# Side-chain choices in a minibinder against an ArsR family regulator

The target is an ArsR family transcriptional regulator from a Chloroflexota bacterium: MTIQPTESIAARDLRLLRDLYRALADPTRLRVCAILGESGPLSVNELSSRVGLSQPLMSWHLRILRTAGLIETRPHGREKLCALRPSAFEALAAAQRRLVAGDLRVAAAAGLDSGGLLGVR

The starting binder has 81 residues: GRPLSNNQRDWVRIIALDEMDDVEFDNMAEFMAVYNVLYARGDREYQRILDEGEEDEARARRRIRRAIRRGQREALRALRA

A model of the two together, with the target as the first chain:
Amino acid sequence: MTIQPTESIAARDLRLLRDLYRALADPTRLRVCAILGESGPLSVNELSSRVGLSQPLMSWHLRILRTAGLIETRPHGREKLCALRPSAFEALAAAQRRLVAGDLRVAAAAGLDSGGLLGVR
Amino acid sequence: GRPLSNNQRDWVRIIALDEMDDVEFDNMAEFMAVYNVLYARGDREYQRILDEGEEDEARARRRIRRAIRRGQREALRALRA
């Protein structure tokens, strides 16, 4: 995700929250994140076995997580291991804290009219 | 090295999924449809490799990947039709 120089911090935070919440709004994907948090990096085969999904279906879920920036792949010999990206979870937590503390309003006020034009989909 | 066996069939699945990493899909059905084409192509090449008695894992993986890439081009043309 690329930030335009004129985009407000509030708009960036809301888009980040939306994108990450969408990626995490699935019991399978939450389970995958929990497993990776507990065990460290794992292959698709290992994740599939633990969750009870076929490898293609697991790969579909991992693609959603990877596209959102919540996991990454690391080469390990002839296989790839999936790992959490801790910085993405830290960014999510920070954006969430700013949302509930009203800090998004302060950052947005520097760049927005009082009417609020954030149309988040 | 020894001849490859059915125990290495996981390579077909792994390589097929790896080759799909850079492709955009609108939904799970499109993803699975492309996967099935790639797997079928890779599996056919893997069976050919087994029949030949290939012992070099790196060469076998390269052959499977080429077959899968040809299947990918075919599947992507079908999606864009």

The site centres on a target helix carrying Gln55, Pro56, Leu57, Ser59, Trp60 and Arg63, with Arg78 on a nearby loop and Lys80 on a strand. The binder's first helix meets Gln55, Pro56 and Ser59 and offers acidic side chains to Lys80. The loop after it lies against Arg63, and the second helix covers the hydrophobic surface of Pro56, Leu57 and Trp60.

All structures and changes in binding here are computed, and none has been checked by experiment. Each trial alters the binder and is compared with the working design, the highest-ranked sequence up to that point.

## The Gln55 edge and the periphery

Trial 1 changes Asp10 to Gln in the binder's first helix, where the aspartate has no lasting contact with the target. Predicted binding is improved, and Gln10 is carried forward. The new amide forms a hydrogen bond with the target's Gln55, probably because glutamine reaches farther and can donate as well as accept.

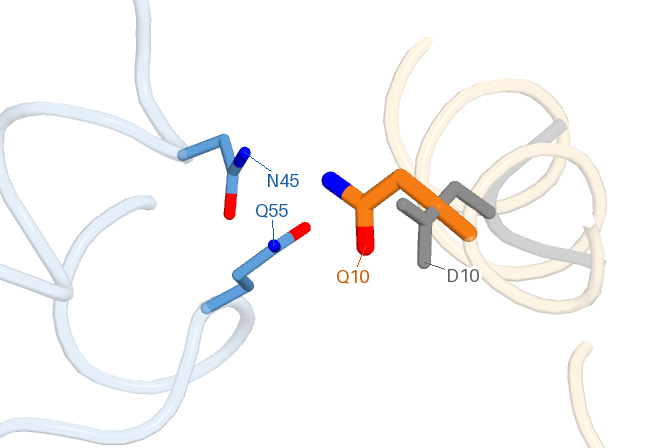
Asp10 to Gln beside target Asn45 and Gln55, with the old side chain gray, the new one orange and target residues blue. Dashes in these pictures mark polar contacts in a single prediction; the text counts only contacts that most of the models share.

Trial 2 changes Asp43 to Val in the second helix, another aspartate without a steady partner on the target. Predicted affinity rises, and Val43 joins the working design. The valine makes no steady contact either, so the interface does not explain the gain.

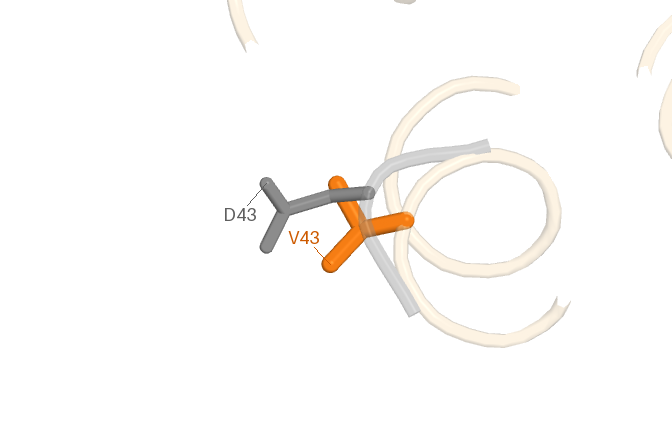
Asp43 to Val, with no target residue near enough to draw.

Trial 3 changes Gln10 to Leu, replacing the amide that bonds to target Gln55. The variant is a much poorer predicted binder, so glutamine stays. Leucine rests against the target's Asn45 instead, and that contact apparently cannot make up for the hydrogen bond.

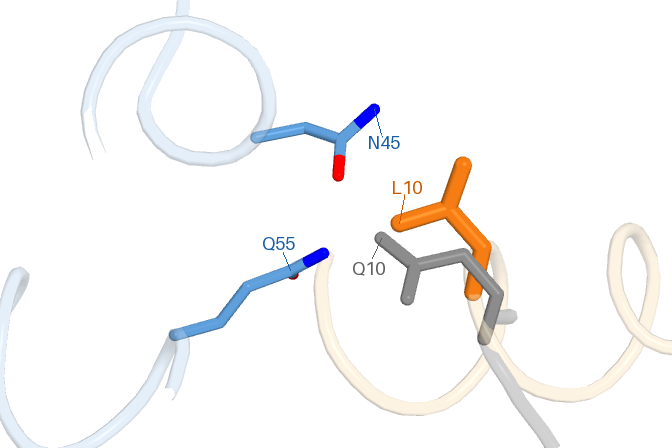
Gln10 to Leu, shown with target Asn45 and Gln55.

## Along the target helix, from Gln55 to Trp60

Trial 4 combines Asn27 to Glu in the loop with Met28 to Gln in the second helix. Asn27 only grazes the target's Trp60, while Met28 lies against both Leu57 and Trp60. Predicted binding is essentially unchanged, and neither substitution is kept. Glu27 remains marginal, while Gln28 preserves the methionine's contacts and adds a hydrogen bond to Trp60. Binder Phe25 also gains contact with Trp60, and binder Phe31 leaves target Pro56. Glutamine plausibly fills much the same space as methionine, though the two substitutions cannot be judged separately.

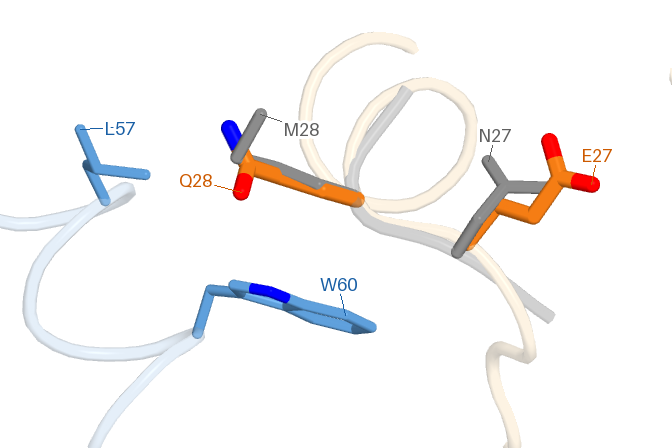
Asn27 to Glu and Met28 to Gln, with target Leu57 and Trp60.

Trial 5 changes Leu17 to His in the first helix, where leucine spans the target's Gln55, Pro56 and Ser59. Predicted affinity falls sharply, and leucine is retained. Histidine touches Ser59 and hydrogen-bonds to it but gives up Gln55 and Pro56. Binder Phe31 also loses Pro56, while binder Asp18 settles against target Lys80. The rigid ring may fit this surface poorly.

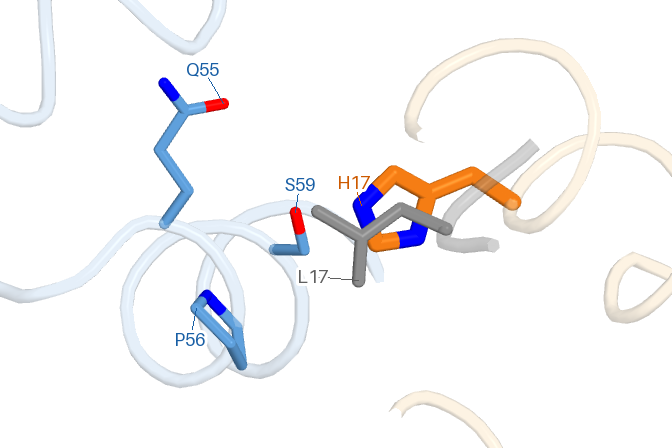
Leu17 to His, facing target Gln55, Pro56 and Ser59.

Trial 6 changes Gln10 to Thr, again replacing the hydrogen-bond partner of target Gln55. Predicted binding is greatly reduced, and Gln10 remains. Threonine only brushes the target's Asn45 and Gln55, which suggests that a polar group is of little use here without sufficient reach.

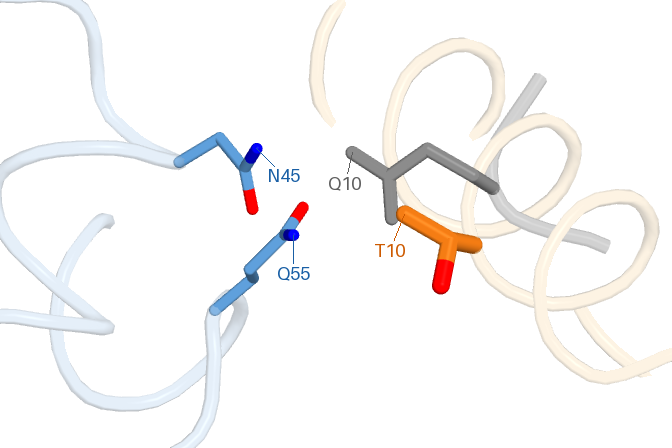
Gln10 to Thr, near target Asn45 and Gln55.

Trial 7 changes Met28 to Ala, at the position covering the target's Leu57 and Trp60. Predicted affinity is far lower, so methionine stays. The variant cannot be placed on the target with confidence, leaving no contacts to interpret. A lone methyl group is probably too small to cover this hydrophobic patch.

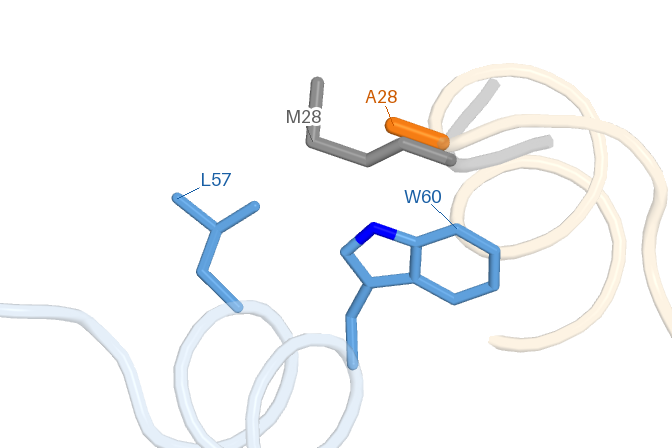
Met28 to Ala, laid onto the earlier design's pose, with target Leu57 and Trp60.

Trial 8 changes Leu17 to Glu, returning to the side chain that lies across target Gln55, Pro56 and Ser59. Predicted binding is about the same, and the working design keeps leucine. Glutamate hydrogen-bonds to Ser59, and the surrounding contacts shift. Binder Gln10 meets target Asn45, binder Ile14 meets target Lys80, and binder Tyr46 hydrogen-bonds to target Arg78. Meanwhile the binder's Asp21 loses its salt bridge to Lys80, and its Phe31 leaves Pro56. Since histidine also bonds to Ser59, glutamate may owe its better showing to flexibility or to these compensating contacts.

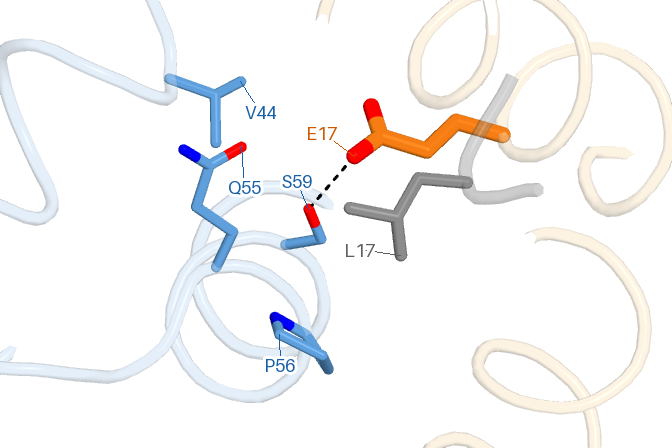
Leu17 to Glu, among target Val44, Gln55, Pro56 and Ser59.

Trial 9 changes Met28 to Val, putting a branched side chain where methionine meets target Leu57 and Trp60. Predicted affinity holds roughly level, and the substitution is not adopted. Valine loses Leu57 but still lies against Trp60. Set beside the alanine result, this suggests that enough bulk to reach the tryptophan is the main requirement.

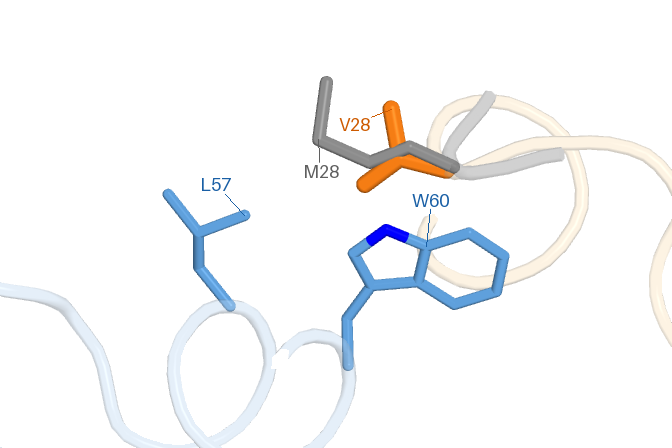
Met28 to Val, beside target Leu57 and Trp60.

Trial 10 changes Phe31 to His in the second helix, where the phenyl ring contacts the target's Pro56, Ser59, Trp60 and Arg63. Predicted binding is effectively unchanged, and Phe31 stays. Histidine keeps only Ser59 and Trp60, so a smaller, more polar ring seems adequate.

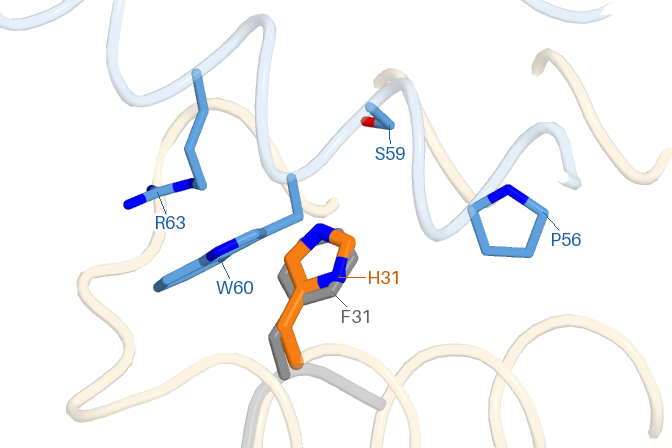
Phe31 to His, with target Pro56, Ser59, Trp60 and Arg63.

## Around Arg63, Arg78 and Lys80

Trial 11 makes two substitutions in the first helix, Arg13 to Val and Asp21 to Glu. In the working design Arg13 scarcely reaches target Gln55, and Asp21 forms a salt bridge with target Lys80. The pair gives a better predicted binder, and both are carried forward. Val13 sits against Gln55, and Glu21 keeps the salt bridge. The target's Arg78 also gains a hydrogen bond from binder Asn7 and contacts from binder Gln10 and Ile14. The helix may seat more closely with compact valine and a longer acid, or benefit from shedding a positive charge near a basic site, but neither substitution can be credited alone.

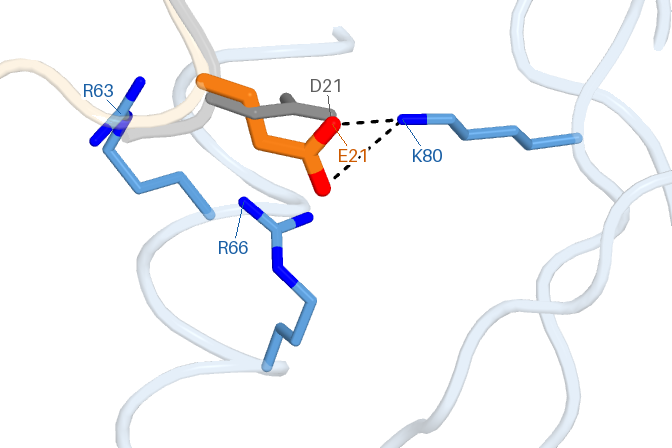
Asp21 to Glu, with target Arg63, Arg66 and Lys80.

Trial 12 changes Phe25 to Arg in the loop, where the ring rests on the target's Arg63. Predicted affinity falls steeply, and phenylalanine is retained. The new arginine makes only glancing contact with target Trp60 and Arg63. The backbone hydrogen bond from binder Met20 to Arg63 disappears, as do the contacts of binder Gln10 and Ile14 with target Arg78. Replacing an aromatic partner for Arg63 with a like charge probably unsettles both the loop and the first helix.

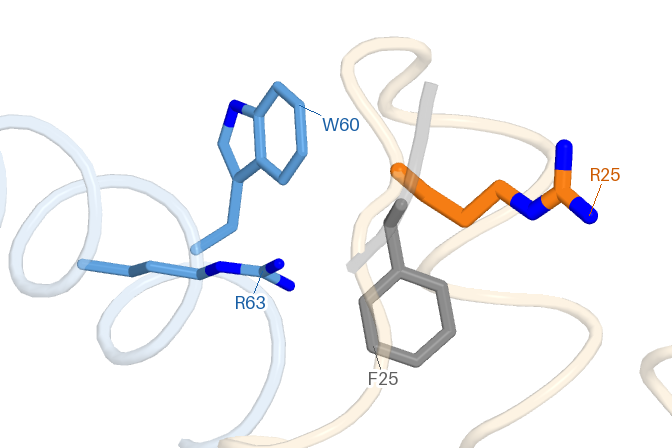
Phe25 to Arg, near target Trp60 and Arg63.

Trial 13 pairs Leu17 to Ser with Glu21 to Gln. The leucine covers target Gln55, Pro56 and Ser59, and the glutamate pairs with target Lys80. Predicted binding is strongly reduced, and neither is kept. No reliable model of the complex emerges. Serine offers little packing surface and glutamine cannot form a salt bridge, so either or both could be responsible.

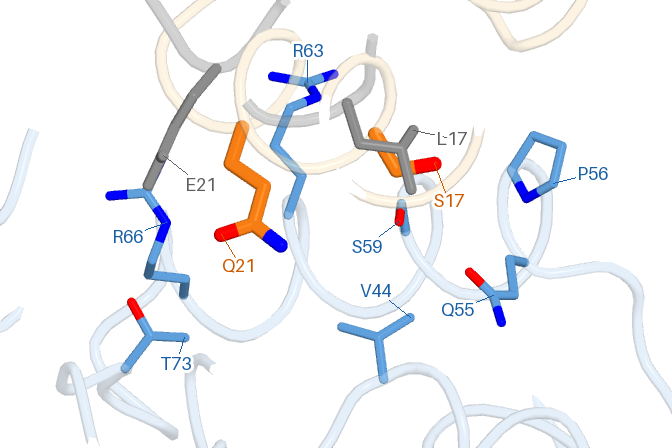
Leu17 to Ser and Glu21 to Gln, with target Val44, Gln55, Pro56, Ser59, Arg63, Arg66 and Thr73.

Trial 14 changes Trp11 to Asp in the first helix, where the indole lies against target Arg78. This is a far poorer predicted binder, so Trp11 remains. Despite its complementary charge, aspartate finds no steady partner, and the binder's Asn7, Gln10 and Ile14 all lose Arg78 too. The broad ring may hold that arginine where its other partners can reach it.

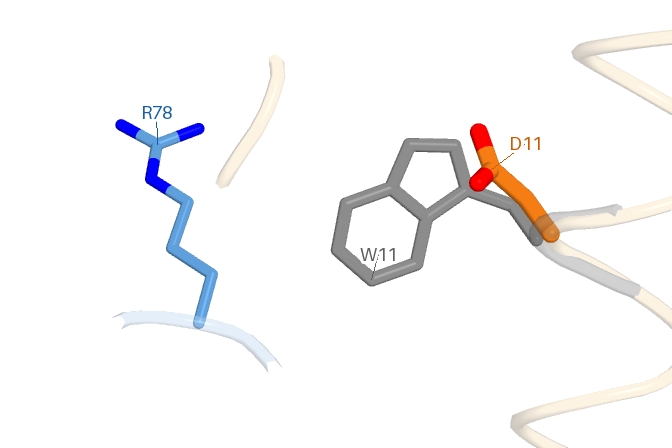
Trp11 to Asp, shown with target Arg78.

Trial 15 changes Glu21 to Tyr, at the salt bridge to target Lys80. Predicted affinity is much lower, and glutamate stays. The modelled placement is too uncertain to assign contacts. Loss of the negative charge is a likely cause, although the bulky ring could also interfere.

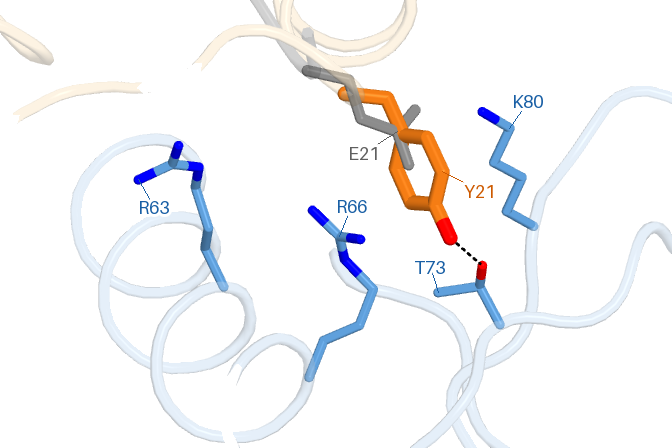
Glu21 to Tyr, with target Arg63, Arg66, Thr73 and Lys80.

Trial 16 changes Gln10 to Tyr, where glutamine now both bonds to target Gln55 and leans on target Arg78. Predicted binding is greatly reduced, and Gln10 is kept. The variant has no dependable bound arrangement. Tyrosine can form hydrogen bonds, but its ring is probably too large and rigid to stand in for the amide.

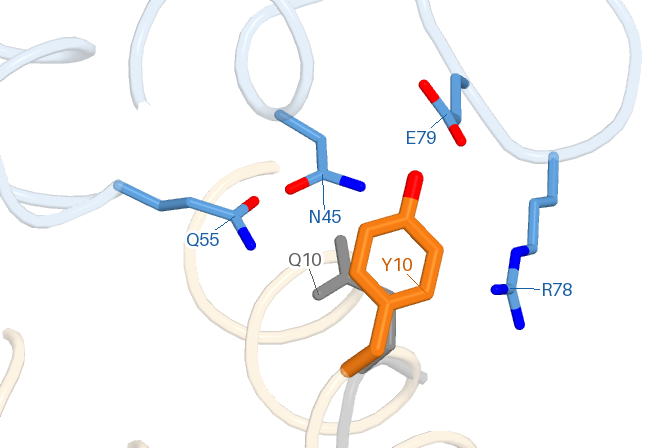
Gln10 to Tyr, laid onto the earlier design's pose, with target Asn45, Gln55, Arg78 and Glu79.

## The whole interface

The best design overall is the one from trial 11, a far better predicted binder than the start. It carries Asp10 to Gln, Arg13 to Val, Asp21 to Glu and Asp43 to Val, and its interface is modelled with confidence.

Its sequence is: GRPLSNNQRQWVVIIALDEMEDVEFDNMAEFMAVYNVLYARGVREYQRILDEGEEDEARARRRIRRAIRRGQREALRALRA

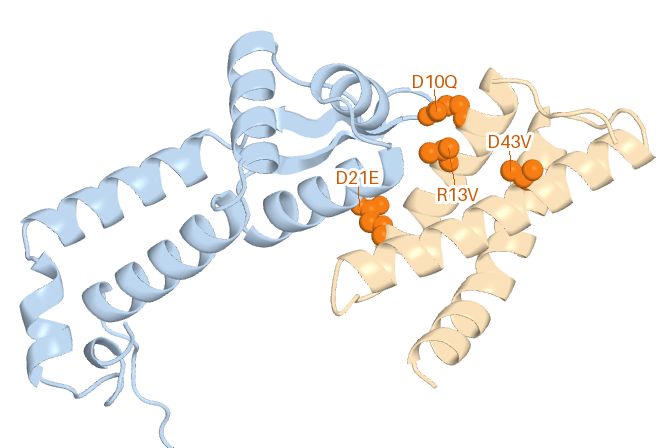
The final complex, with the target pale blue, the binder pale orange and side chains that differ from the start as orange spheres.

Along the target helix, the predictions favor matching reach and shape. Binder position 10 prefers glutamine, which bonds to target Gln55, over aspartate, threonine, leucine or tyrosine. Position 17 suits leucine and tolerates glutamate, but histidine is best avoided. Position 28 appears to need more bulk than alanine against target Trp60, with methionine or valine serving, while position 31 accepts phenylalanine or histidine. Val13 is favored in combination with Glu21, and Val43 is favored for reasons the contacts do not reveal.

The target's basic residues call for different partners. For Lys80, the predictions favor an acid at binder position 21, alongside the binder's Asp18. For Arg63 and Arg78, they favor the binder's aromatic Phe25 and Trp11, supported by hydrogen bonds from the backbone of its Met20 and Val23 and from its Asn7. Avoid trading those rings for charged side chains, since even an acid in place of the tryptophan beside Arg78 greatly lowers predicted affinity.